A binder for this site on hypoxanthine-guanine phosphoribosyltransferase from Methylococcaceae had to cover a largely helical surface of mixed chemistry, where small alanines and an isoleucine lay among acidic and basic side chains. The problem was to bury the nonpolar patches while accommodating the charges around them.

Target sequence: MTLLEEIRRVADEATCLYTHAEVHEAIKAMAARITIELQDAHPIILTVLNGGIFFAGELLLHLPFPLEVDSLKAGRYQGATAGTTMTWTLRPSLSLKDRTVLVVDDILDEGITLSEIIRFCEQEGAKDIYSAVLVDKMIGKEKPATANFVGLVTENHYLFGYGLDYKNHLRNWPGVYACQTVY

Starting design, a 66-residue minibinder: MRRRRPDRDEIRREYEEAAAAYDRLAARFQRARGDGSLSPAERARMEAELERLVERMIRLARELRR

All structures and binding outcomes below were computed, and none was measured. Each variant carried substitutions in the binder and was compared with the best design so far, which it replaced only if predicted to be better.

The first variant, I58F, replaced an isoleucine in the binder's second helix that rested against target Lys28. The calculation favored it, and it was carried forward. Phe58 reached target Ala31, Ala32, Thr35 and Pro64, suggesting that a broad ring covered the shallow surface over the alanines better than a branched chain.

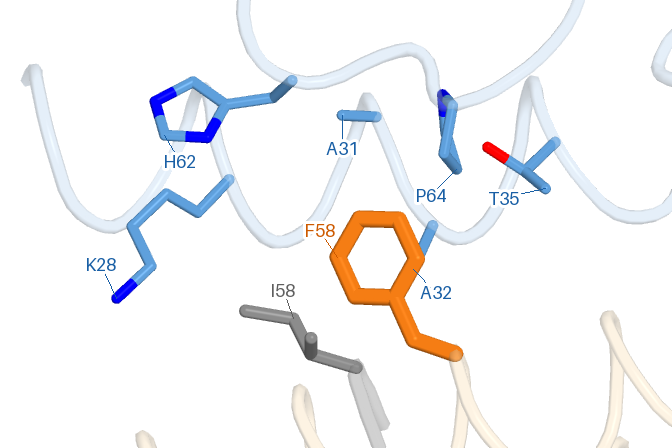
I58F with target Lys28, Ala31, Ala32, Thr35 and Pro64, showing the old side chain in gray, the new one in orange and target residues in blue. Here and below, any dashes link polar atoms that lie close in one sampled model; the text follows the consensus of the predictions, so the two can differ.

Y15Q, F58W and R66Y came next. In the binder, Tyr15 had touched target Ile36, Phe58 had covered the patch around Ala31, and Arg66 had made a backbone hydrogen bond to Asp40. This variant fell far behind in the prediction. Gln15 and Trp58 kept their predecessors' partners, whereas Tyr66 had no lasting contact. The lost hold on target Asp40 may have mattered, but no substitution was isolated.

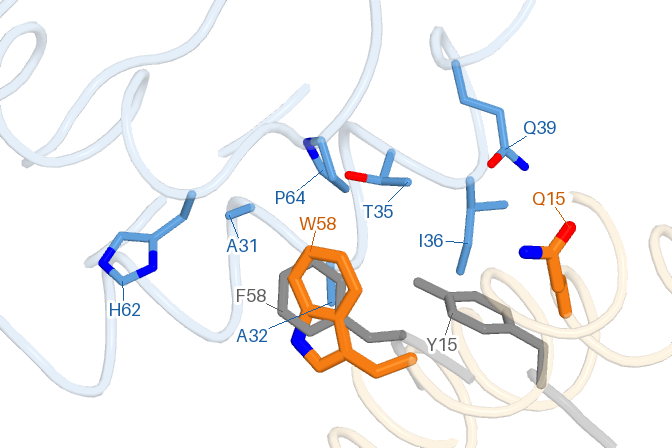
F58W and Y15Q with target Ala31, Ala32, Thr35, Ile36 and Pro64.

F58A removed the ring lying over target Ala31, Ala32, Thr35 and Pro64. The result was a much poorer predicted binder. Ala58 only grazed target Ala32, so a methyl group was probably too small to bury this patch.

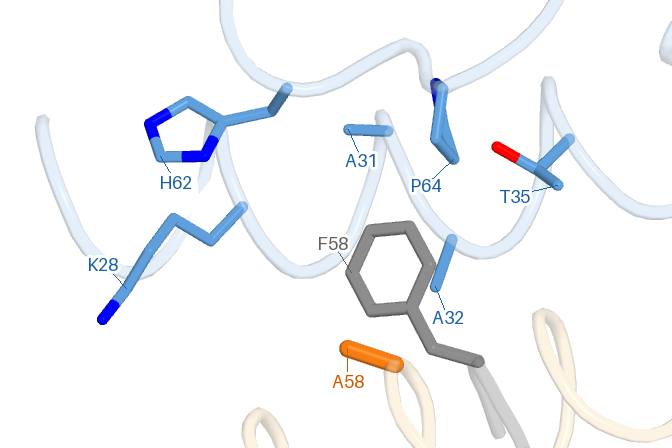
F58A with target Ala31, Ala32, Thr35 and Pro64.

Y22L exchanged a first-helix tyrosine that sat against target Ala29. The calculation strongly disfavored it and found no reliable binding arrangement. With no new contacts to inspect, it could only be inferred that leucine lacked the reach, flat face or polar tip of tyrosine.

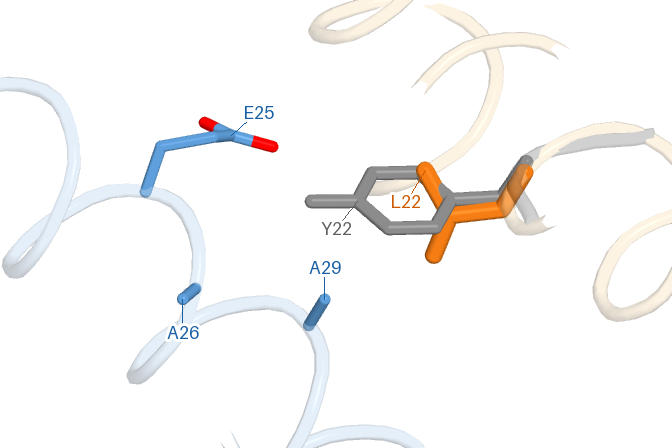
Y22L, laid onto the earlier design's pose, with target Glu25, Ala26 and Ala29.

Y22F, R33M and R62Y altered the same tyrosine, a binder arginine salt-bridged to target Glu22, and another that brushed target Gln39. The variant came out far behind in the prediction and could not be placed with confidence. Losing the hydroxyl or the salt bridge could have contributed, but the three effects were inseparable.

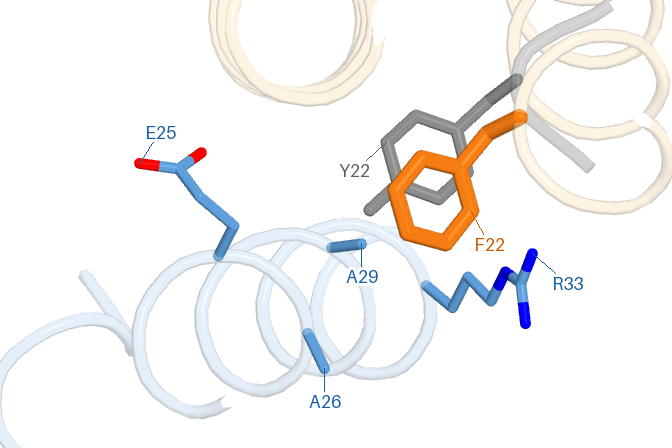
Y22F with target Glu25, Ala26, Ala29 and Arg33.

A61L was paired with R62D in the second helix. Binder Ala61 had touched target Ile36 and made a backbone hydrogen bond to Gln39, which binder Arg62 scarcely reached. The pair was heavily disfavored by the calculation. Leu61 met target Ala32, Thr35 and Ile36 without that hydrogen bond, and Asp62 had no steady partner. Either added bulk or the reversed charge might have been responsible.

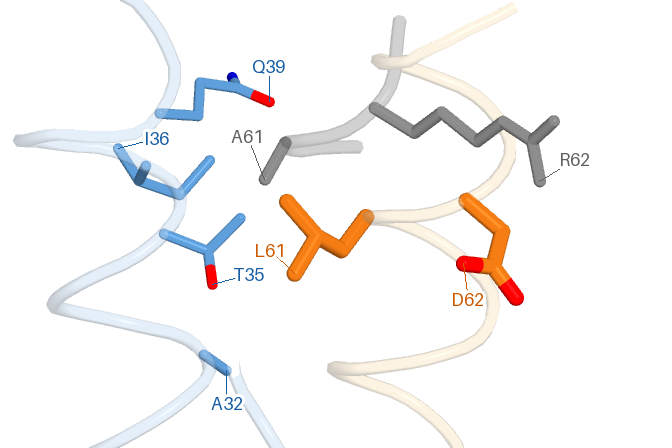
A61L and R62D with target Ala32, Thr35, Ile36 and Gln39.

Y15F and V54I changed one binder residue on each helix: Tyr15, beside target Ile36, and Val54, against target Lys28 and Ala29. This variant was a better predicted binder, and both substitutions were kept. Phe15 contacted target Ala32 and Arg33 as well as Ile36, while Ile54 extended to Glu25. Wider nonpolar coverage plausibly helped, although neither could be credited alone.

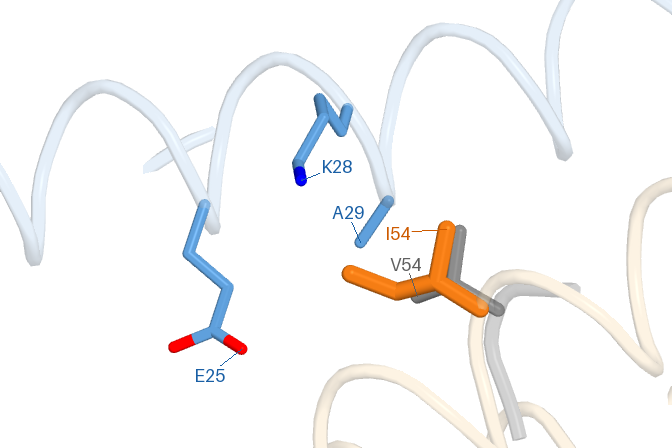
V54I with target Glu25, Lys28 and Ala29.

P6A, E16Y and F29R all lay in the first helix. Binder Pro6 and Glu16 had no persistent target contact, and Phe29 leaned on target Glu22. The combination came out ahead in the prediction and became the best design so far. Ala6 remained unengaged, Tyr16 touched target Ile36 and hydrogen-bonded to Glu37, and Arg29 formed a salt bridge with Glu25. Binder Tyr22 also gained a hydrogen bond to target Glu25. Together, the changes appeared to suit the target's carboxylates better.

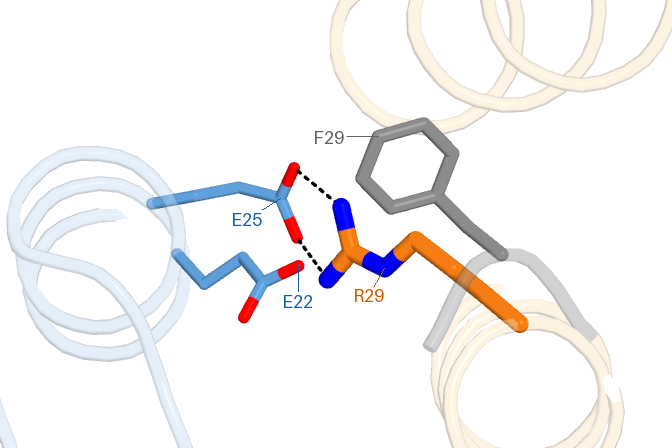
F29R with target Glu22 and Glu25.

Y22P replaced the tyrosine that now hydrogen-bonded to target Glu25 and lay against Glu25 and Ala29. It was a far poorer predicted binder. Pro22 made only glancing contact with target Ala29, and binder Ala19 and Asp23 lost their polar links to target Arg33. Besides removing the ring, proline probably distorted the helix, since it lacks a backbone NH.

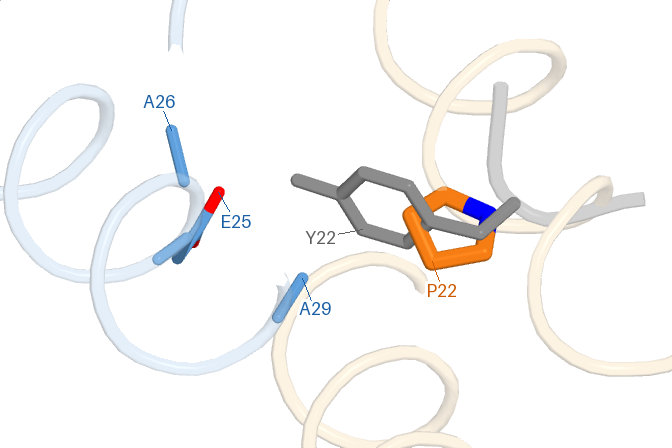
Y22P with target Glu25, Ala26 and Ala29.

Y22W, E51D and A61L were then combined. Binder Tyr22 had engaged target Glu25 and Ala29, Glu51 had no stable partner, and Ala61 had sat against Thr35 and Ile36 while bonding to Gln39. The calculation disfavored the variant. Trp22 added target Ala26 but lacked the hydrogen bond to Glu25, Asp51 lay near the like charge of Glu25, and Leu61 again lost the bond to Gln39. Any of these could have carried a cost.

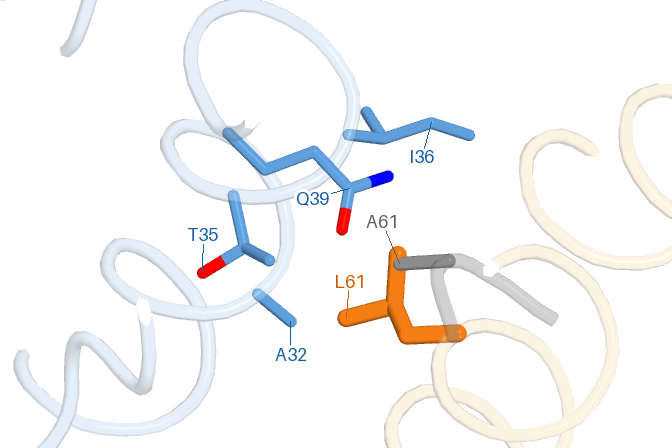
A61L with target Ala32, Thr35, Ile36 and Gln39.

E51D alone shortened the binder glutamate that had no steady target contact. The prediction was essentially unchanged, and Glu51 stayed. Asp51 again lay near target Glu25, so any repulsion at this peripheral position seemed minor.

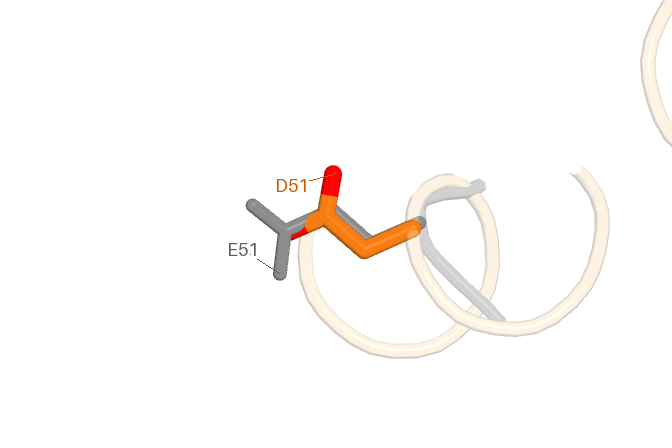
E51D, with no target residue close enough to be drawn.

Y22W and R43Y replaced the binder tyrosine at target Glu25 and Ala29 and an arginine salt-bridged to target Glu22. The variant came out about level in the prediction and was not adopted. Trp22 spanned target Glu25, Ala26 and Ala29, while Tyr43 hydrogen-bonded to Glu22. A large aromatic ring and a neutral donor apparently served as adequate replacements, unless their effects offset each other.

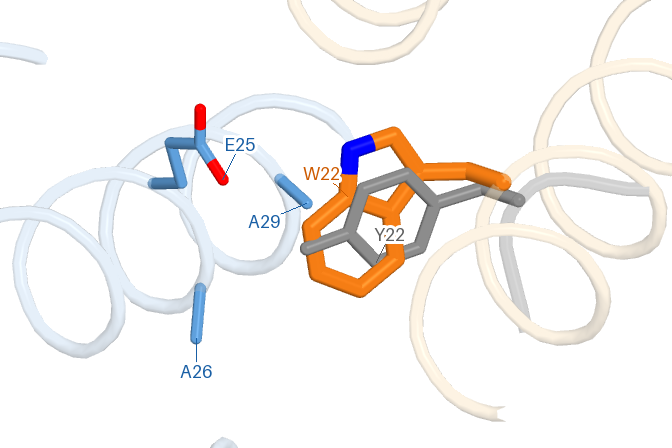
Y22W with target Glu25, Ala26 and Ala29.

R12S and F15Y changed binder Arg12, which paired with target Glu37, and Phe15, which covered target Ala32, Arg33 and Ile36. The calculation strongly disfavored them. Ser12 made no lasting contact, and binder Tyr16 also lost its bond to target Glu37. Tyr15 still touched target Ile36 but now hydrogen-bonded to the backbone of Ala32 and Arg33. Leaving Glu37 without these partners and adding a hydroxyl to a nonpolar contact were both plausible causes.

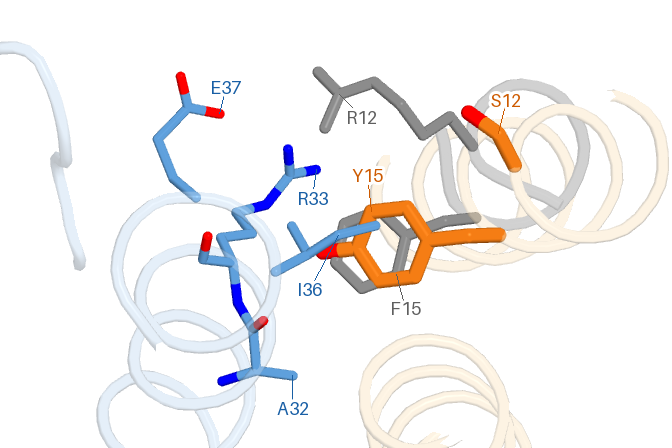
F15Y and R12S with target Ala32, Arg33, Ile36 and Glu37.

Y22W and A61L together replaced the tyrosine at target Glu25 and Ala29 and the alanine at target Thr35, Ile36 and Gln39. This was a poorer predicted binder. Trp22 made the same contacts as before, Leu61 reached target Ala32 but lost the bond to Gln39, and binder Arg66 released target Asp40. Because Trp22 had been tolerated alongside Tyr43, leucine was the likelier cause, perhaps by holding the helix end away from the target, though it was not tested alone.

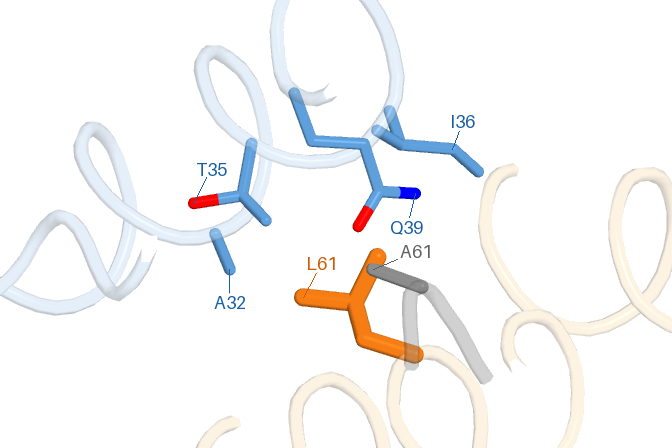
A61L with target Ala32, Thr35, Ile36 and Gln39.

R43N and I54V changed the binder arginine paired with target Glu22 and the isoleucine against target Glu25, Lys28 and Ala29. The calculation showed no clear preference, so neither was retained. Asn43 had no steady partner, and Val54 kept only target Lys28 and Ala29. The lost contacts seemed dispensable here, possibly because binder Arg33 and Arg29 still served the two glutamates.

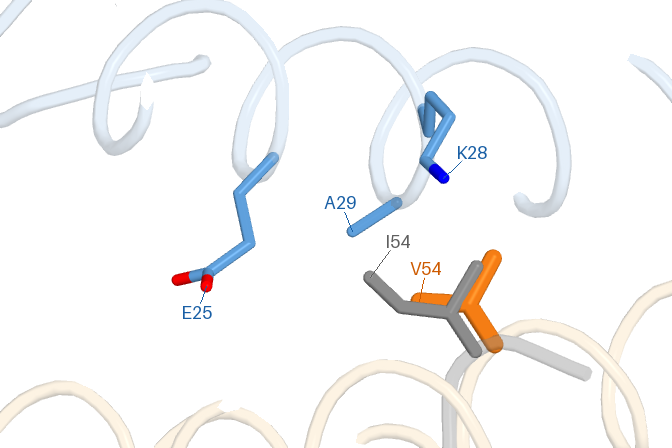
I54V with target Glu25, Lys28 and Ala29.

Y22L and A61Y replaced binder Tyr22, at target Glu25 and Ala29, and Ala61, at target Thr35, Ile36 and Gln39. The variant fell far behind in the prediction, with no dependable binding arrangement. Y22L alone had done the same in an earlier design, so the effect of Tyr61 remained unknown.

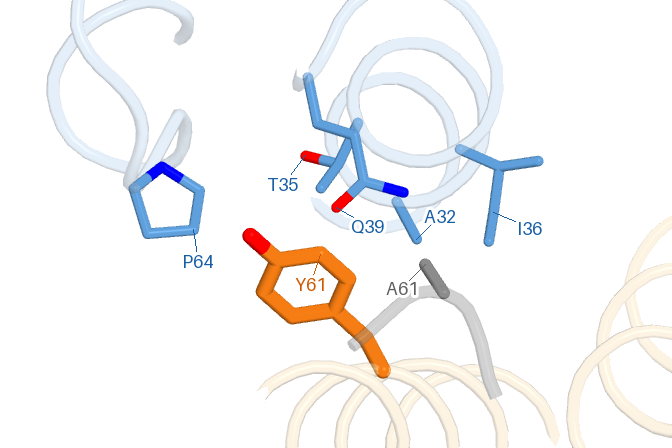
A61Y with target Ala32, Thr35, Ile36, Gln39 and Pro64.

The best design overall carried P6A, Y15F, E16Y, F29R, V54I and I58F. It was a far better predicted binder than the start, and its interface was modelled with confidence.

Final sequence: MRRRRADRDEIRREFYEAAAAYDRLAARRQRARGDGSLSPAERARMEAELERLIERMFRLARELRR

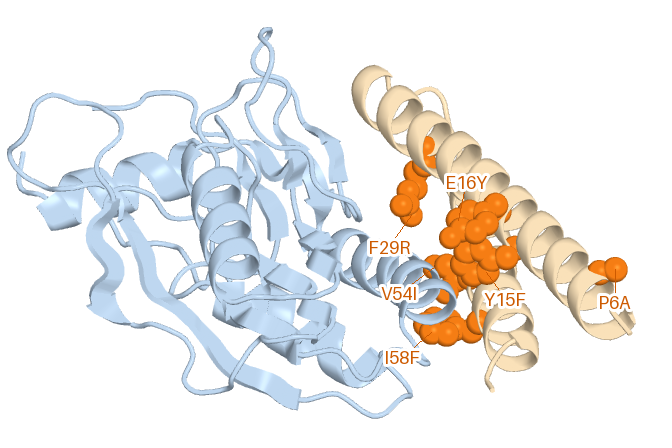
The final complex, with the target in pale blue, the binder in pale orange and side chains that differ from the start as orange spheres.

The predictions favored a nonpolar center anchored by aromatic rings, with the clearest evidence at binder positions 58 and 22. Phenylalanine at 58 suited target Ala31 and Ala32 better than isoleucine and far better than alanine. Tyrosine at 22 suited target Glu25 and Ala29; tryptophan was tolerated in one combination, whereas leucine and proline were strongly disfavored. On evidence from combined substitutions, the predictions also favored phenylalanine at 15 against target Ile36, isoleucine or valine at 54, and a small alanine at 61, where every variant with a larger residue fell behind.

Around this center, the favored design met the target's acids with positive charges and hydrogen-bond donors: binder Arg12 and Tyr16 at Glu37, Arg29 at Glu25, and Arg33 at Glu22. Binder Asp23 in turn paired with target Arg33, while positions 43 and 51 appeared more permissive. The changes to avoid, by these predictions, were removing the ring at 22 or 58 and, less certainly, adding bulk at 61 or stripping target Glu37 of its partners.